How does a small protein grip a site made largely of greasy side chains, with charged and polar groups scattered among them? That is the problem posed by this target, an SRPBCC family protein from Paracoccaceae, whose site draws on helices, strands and loops.

Target sequence: MRIETTRDFQRPRARVLAAFRDPGRFSEVMQKFGIASRLAHTQPVPRWDCAVTWRNEPRQFTARLEEVTENEAMHLDVASTLASAGIALDFYDLPDGGCRVIARADVTAHTMMAKLALQSLRLVRGKAEGQLNRMIHAFGRPKV

Starting minibinder, 64 residues: SKKFNFFFFFVNRIAEIAEIYKETAKEQGKEEELLKNPKKFLKDKEVIKKILKFFEKDDKELLD

Predicted complex (target, then binder):
Amino acid sequence: MRIETTRDFQRPRARVLAAFRDPGRFSEVMQKFGIASRLAHTQPVPRWDCAVTWRNEPRQFTARLEEVTENEAMHLDVASTLASAGIALDFYDLPDGGCRVIARADVTAHTMMAKLALQSLRLVRGKAEGQLNRMIHAFGRPKV
Amino acid sequence: SKKFNFFFFFVNRIAEIAEIYKETAKEQGKEEELLKNPKKFLKDKEVIKKILKFFEKDDKELLD
């Protein structure tokens, strides 16, 4: 399943990139959404072990963030036992001095039931795109 | 409290939809059929109804 969203910032591309590079921003975003996270290591790239409890069941996933093209592109990998997502992030200058971020997520199921569930997510594709957009906004916004 | 983001979407929503399929098949006495021919259940009206109702509840939580 592929989803795409675009988020524009009223900040220069260098500032938006700096926000995405900050490991503290990942923890801040996860905490905002009630997800426990732990930075597992920073080499070769930052990696987090994440958990959330829902209906008294722990759900676990890992995330890694790699800058794949210096100052231009990042890749965020999210993995769980049921499914994984690869999120390509491209950063562009806007003529007004802002920054455009284009996020493209490709979701892969690892089990038969996850594959079936993923096909059902087409009923709510717009919600998935909206959630990706909100995440990108949370990563790229200025620090207060 | 806003509890929805893209990571929460994968960890919980895929698992919840998978449980909806299992629950519905159990209610219909079709658990073995779900294992043998899962695609048959994609068009099941009770599954679709439960999935859509589940995501309506999420929209309410987002508005808080």

Every structure and binding verdict here comes from prediction rather than experiment. Each trial alters the working design, meaning the best so far. Residues belong to the binder unless marked as the target's.

## Trial 1

Problem: Rate K2P/F9W for predicted binding: helps, hurts, or neutral?

Solution: It helps, and both swaps enter the working design. In the opening loop, K2 only grazes target K32 and F33, whereas proline rests against target V52. In helix 1, W9 keeps target L121, A128 and Q131 and also reaches target K127. Either swap could contribute by burying more nonpolar surface.

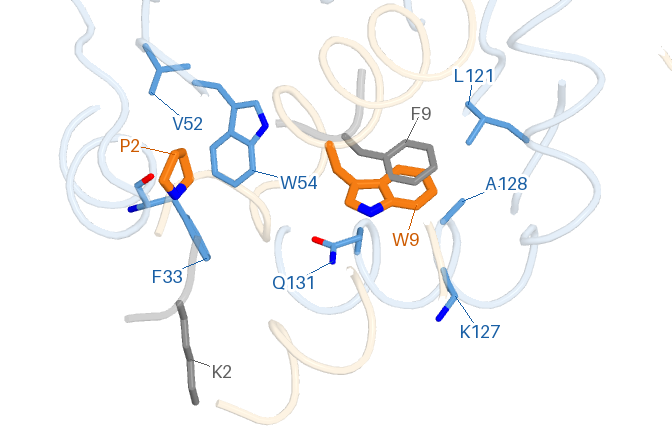
F9W and K2P near target V52, L121, K127 and Q131, with old side chains gray, new ones orange and target residues blue. Throughout, dashed lines are the polar contacts of just the one model drawn; the text goes by what most predictions agree on, which may be fewer bonds.

## Trial 2

Problem: Does F8W/I14W undermine what the working design does well?

Solution: Yes, predicted binding weakens, so the pair is dropped. On helix 1, W14 spreads onto target A83, V107 and L118, among others, and hydrogen-bonds to the backbone of target A114. W8 keeps target V52 but loses target W54 and R59, and N12 loses its hydrogen bond to target W54. Those losses may outweigh the gains.

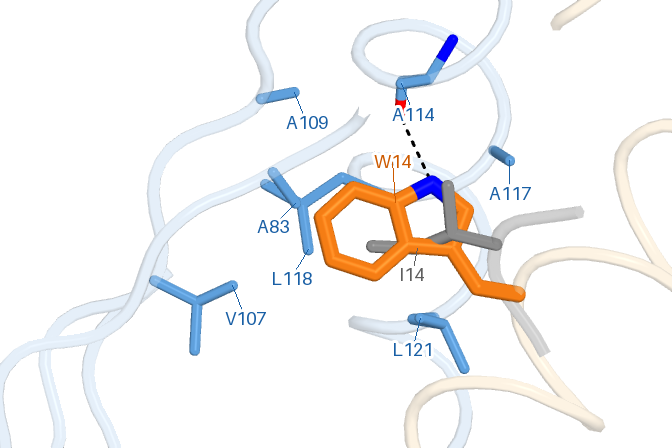
I14W among target A83, V107, A114, L118 and L121.

## Trial 3

Problem: Would P38V/I51V hurt how this binder sticks?

Solution: Yes, it is predicted to hurt badly, and neither swap stays. In helix 3, V38 meets target M112 and L116 as proline does, while V51 in helix 4 settles against target S120. Y21 loses target M113, but the contacts hardly explain so large a drop. Proline's rigid backbone may help position helix 3.

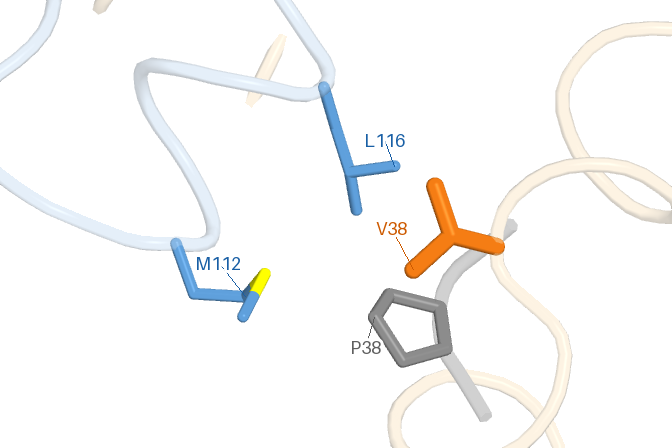
P38V beside target M112 and L116.

## Trial 4

Problem: Does F8I/F10K/F55V give better affinity than the working design has?

Solution: No, predicted affinity is far poorer, and the set is discarded. The binder shifts on the site. I8 trades target V52, W54 and R59 for target F61, K10 loses target L121 and A128, and V55 in helix 4 loses target L121. Removing these rings while bringing a charge beside the target's nonpolar I3 and V107 is probably costly.

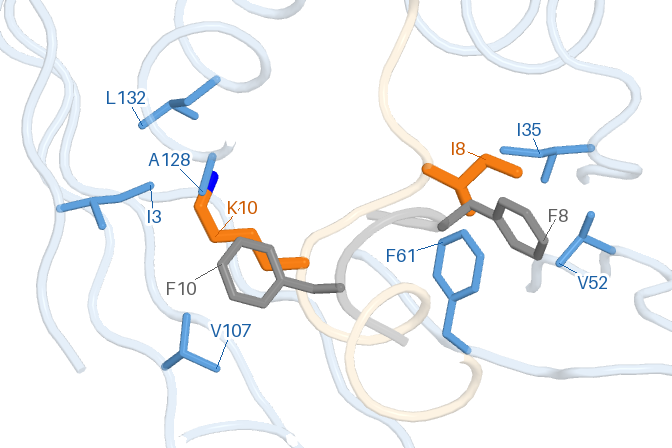
F8I and F10K near target I3, V52, F61 and V107.

## Trial 5

Problem: Is K22R/K57H helpful, harmful, or neutral?

Solution: Neutral in the prediction, so the working design stands. R22 in helix 1 lies against target M113 as lysine does, both offering a long carbon chain. H57 in helix 4 removes a positive charge near target R55, but the pair shows no net benefit.

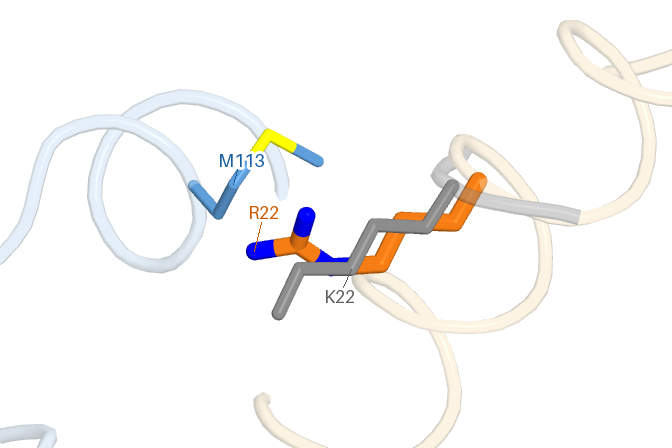
K22R beside target M113.

## Trial 6

Problem: Does N5H/Y21I/E61F undermine the working design?

Solution: Yes, modelled binding falls sharply, and the set is rejected. H5 keeps the loop's contacts with target M30, F33 and I35. I21 in helix 1 still touches target M113 and L116 but cannot hydrogen-bond to target S120. In helix 4, E61F exchanges a salt bridge to target R55 for contact with target W54. Either lost polar link could matter.

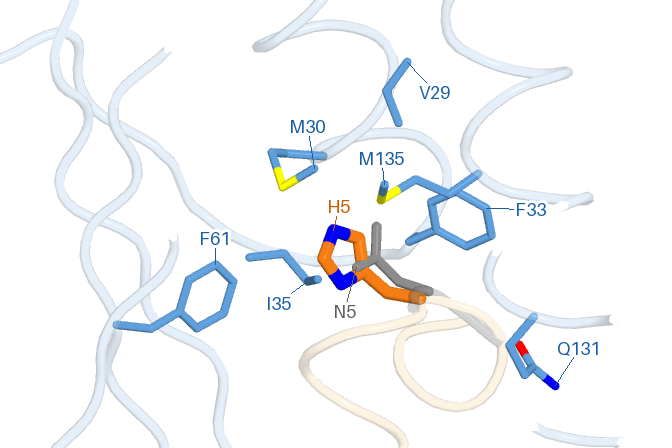
N5H near target M30, F33, I35 and M135.

## Trial 7

Problem: Would R13K/Y21F loosen the binder's hold?

Solution: Yes, it is predicted to, and both swaps are set aside. K13 in helix 1 touches target L121 as arginine does. F21 keeps a ring against target M113 and L116 but lacks the hydroxyl that bonds to target S120. That is a plausible cause, although N12 also loses its bond to target W54.

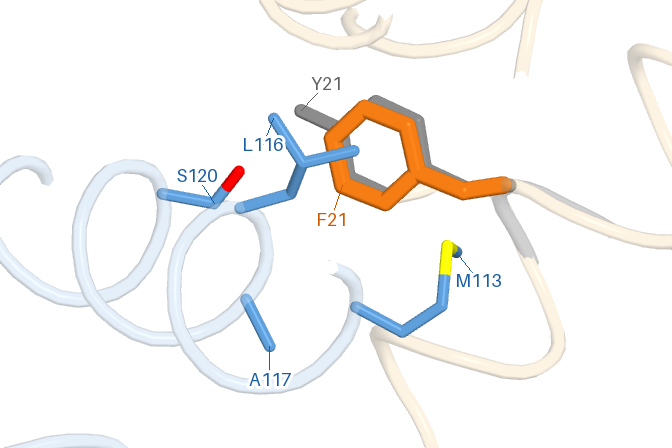
Y21F with target M113, L116, A117 and S120.

## Trial 8

Problem: Does N5T/Y21Q improve on the working design's affinity?

Solution: No, computed affinity is much poorer, and neither is kept. T5 retains asparagine's partners. Q21 preserves the hydrogen bond to target S120 but loses target M113, and P38 loses target M112. The bond alone may be insufficient without tyrosine's ring, though N5T could share the blame.

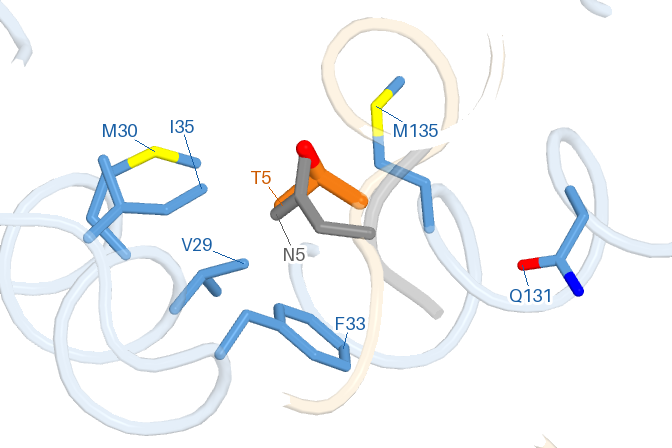
N5T near target M30, F33 and I35.

## Trial 9

Problem: Rate A18K/K39R/L42A: helps, hurts, or neutral?

Solution: It hurts predicted binding greatly, so nothing carries forward. K18 in helix 1 reaches beyond target M113 to target L82 and A114, putting a charge in nonpolar company. In helix 3, position 39 stays marginal, A42 loses target Q119, and P38 loses target L116. Added bulk in one place and a gap in another may unsettle this patch.

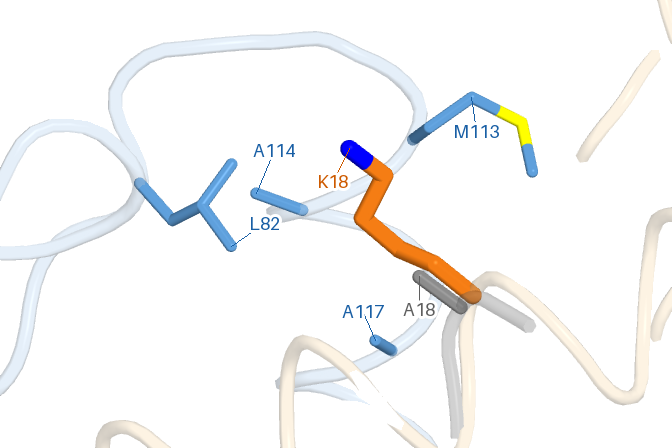
A18K among target L82, M113, A114 and A117.

## Trial 10

Problem: Does S1Y/F6S undercut what the working design achieves?

Solution: No, predicted binding keeps pace, though the pair is not adopted. Y1 finds no lasting partner. In helix 1, S6 gives up a pocket including target I3, I87 and L132, instead touching target F33 and making a backbone hydrogen bond with target Q131. F8 moves onto target F26, M30 and F61, which may compensate.

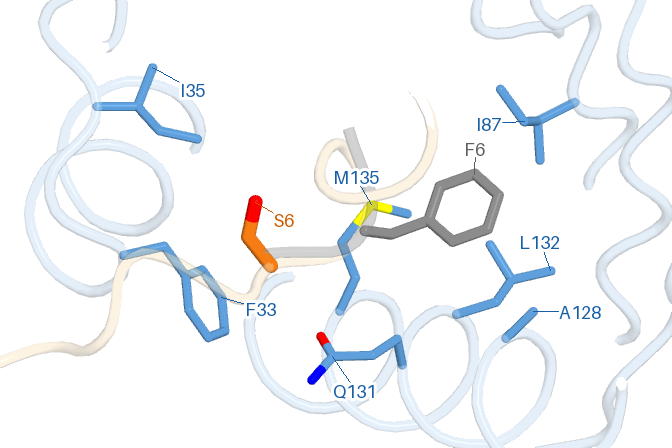
F6S near target F33, I87, Q131 and L132.

## Trial 11

Problem: Would N12Y/E16W hurt how the binder sticks?

Solution: No, it is expected to have no real effect, and the working design stays. Along helix 1, Y12 bonds to the backbone of target W54 and reaches target E57 and R59, while W16 leans on target W54 and R55. F8 loses target V52 and R59, perhaps cancelling the gain.

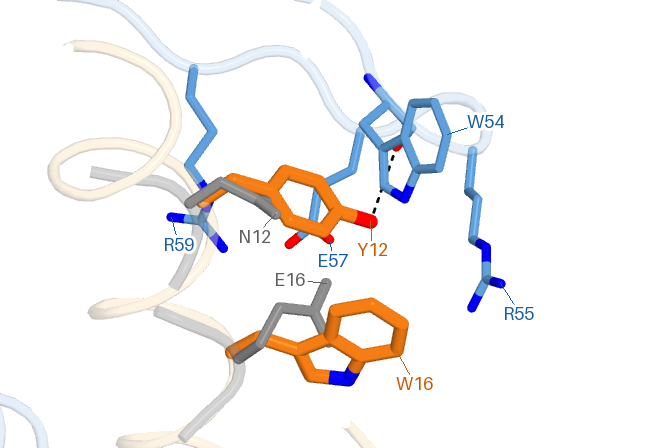
N12Y and E16W beside target W54, R55, E57 and R59.

## Trial 12

Problem: Does F8Y/L62E raise affinity above the working design's?

Solution: No, predicted affinity is about equal, so neither is retained. E62 in helix 4 turns glancing contacts into a hydrogen bond with target Q131 and a salt bridge with target R134. Y8 gains target I35 but leaves target W54 and R59. These effects may offset each other, or both may be small.

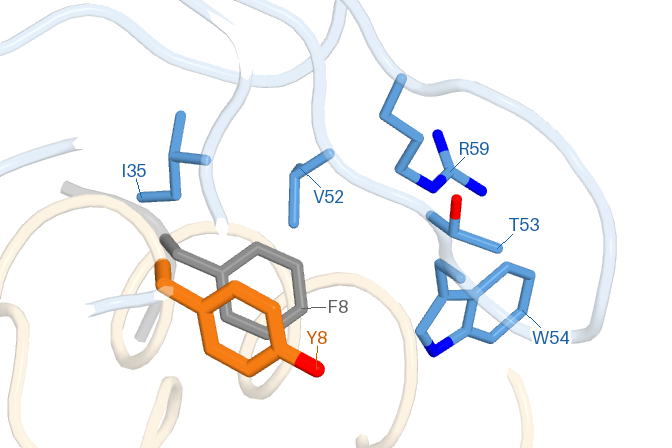
F8Y near target I35, V52, W54 and R59.

## Trial 13

Problem: Does F6V/R13N help, hurt, or make no difference?

Solution: It helps predicted binding, and both swaps join the working design. V6 keeps target Q131, L132 and M135 but loses target I3, I87 and A105. N13 draws back from target L121, while F4 gains target R134. The contacts do not clearly explain the improvement; shedding positive charge near a site rich in basic residues might contribute.

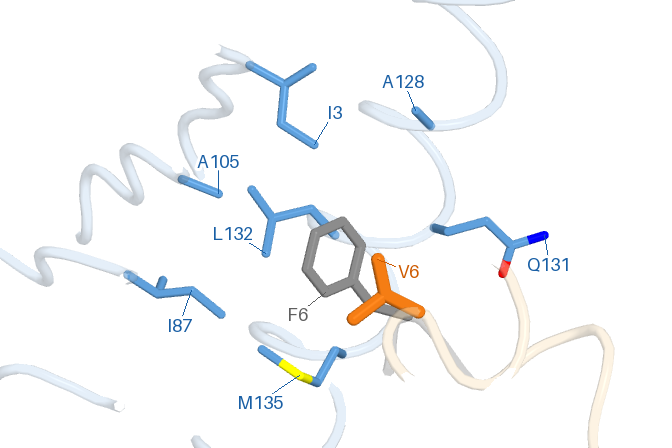
F6V with target I3, I87, A105, Q131, L132 and M135.

## Trial 14

Problem: Does N5F/V6F/F10I undermine the working design's strengths?

Solution: No, it is predicted to build on them and becomes the working design. F5 keeps target M30, F33 and I35 and adds target F61 and M135. The restored F6 regains its pocket, while I10 keeps only target V107. F7 shifts from target M30 toward target A79 and S80. A smaller residue at 10 may let the nearby rings settle better, but no swap earns separate credit.

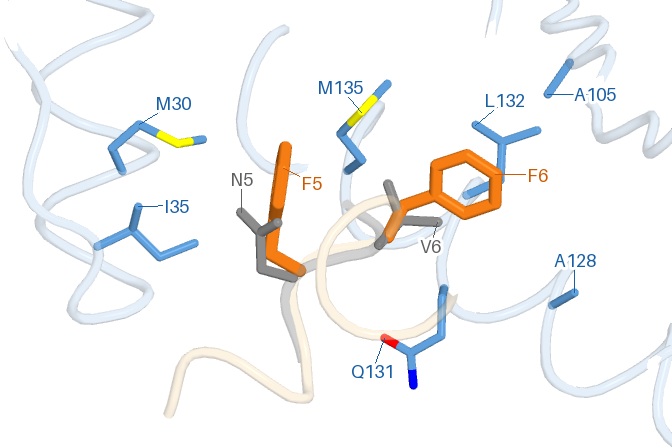
V6F and N5F among target M30, I35, A105, L132 and M135.

## Trial 15

Problem: Would F4Y/N12R/I17V weaken the binder's grip?

Solution: No, the prediction shows no real effect, and the set is left behind. In the loop, Y4 keeps target F33 but loses target R134. R12 touches target W54 without asparagine's hydrogen bond. The shorter V17 in helix 1 keeps target A117 but loses target S120 and L121. These contacts appear dispensable here.

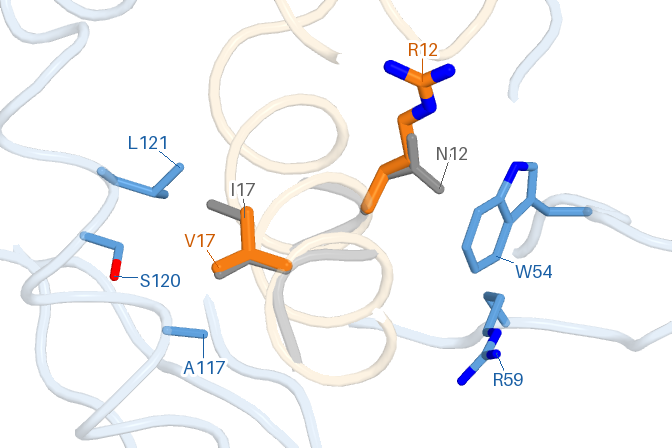
I17V and N12R near target W54, A117, S120 and L121.

## Trial 16

Problem: Does K3R/A15G/L34E offer better affinity than the working design?

Solution: No, expected affinity is far poorer, and the swaps are dropped. R3 still meets target W54. G15 loses only faint contacts, but glycine may destabilize helix 1. In helix 2, E34 abandons leucine's contact with target M113, a nonpolar partner that probably suits a carboxylate poorly.

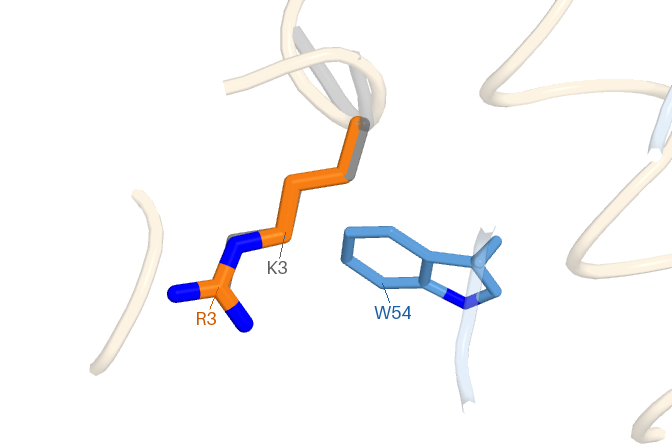
K3R beside target W54.

## Trial 17

Problem: Rate F4Y/N12R: helps, hurts, or neutral?

Solution: Neutral for predicted binding, leaving the working design unchanged. Y4 keeps both target F33 and R134, and R12 again touches target W54 without a hydrogen bond. Trial 15 differs only by I17V and fares similarly, suggesting that this trim costs little.

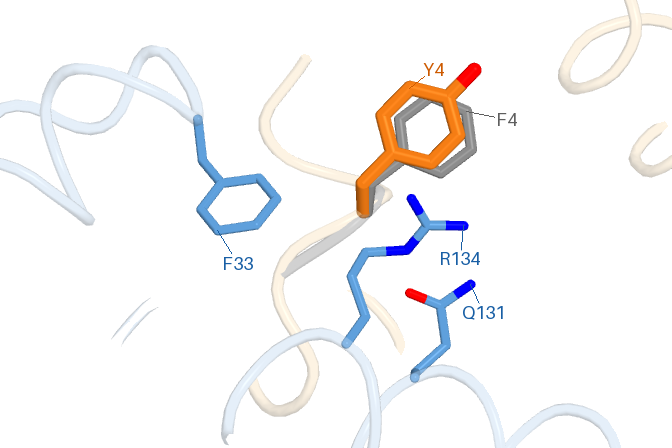
F4Y near target F33, Q131 and R134.

## What the predictions favor

The best design comes from trial 14 and carries K2P/N5F/F9W/F10I/R13N, with position 6 back to phenylalanine. It is predicted to bind far better than the start, and its interface is modelled with confidence.

Final sequence: SPKFFFFFWIVNNIAEIAEIYKETAKEQGKEEELLKNPKKFLKDKEVIKKILKFFEKDDKELLD

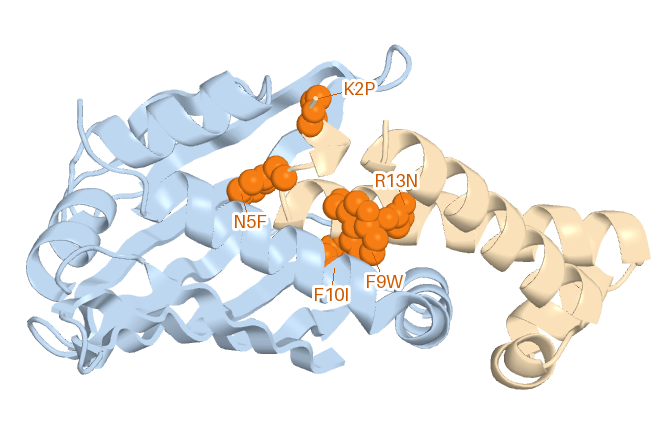
The whole final complex, with the target pale blue, the binder pale orange and side chains that differ from the start as orange spheres.

The predictions favor a hydrophobic stretch running from the opening loop into helix 1, although grouped swaps make each position's role an inference. F5 covers target M30, F33 and I35, F7 lies along target F61 and V78, F8 meets target V52 and W54, and W9 spans target L121 and K127. Compact, nonpolar P2 and I10 and an uncharged N13 accompany these rings. Position 6 is more forgiving than its pocket suggests, accepting valine or serine in the combinations tried.

Around target M113, L116 and S120, the favored arrangement is tyrosine at 21, supplying both ring and hydroxyl, with a small A18 and nonpolar L34, P38 and L42. Helix 4 adds F55 against target L121 and V124, while acidic E16 and D59 pair with target R55 and K127, respectively.

Extra contacts alone do not ensure better predicted binding, as the large rings tried at 12, 14 and 16 show. The predictions argue against combinations that put charge at 10, 18 or 34, introduce glycine at 15, shrink L42 or F55, or replace Y21 or P38.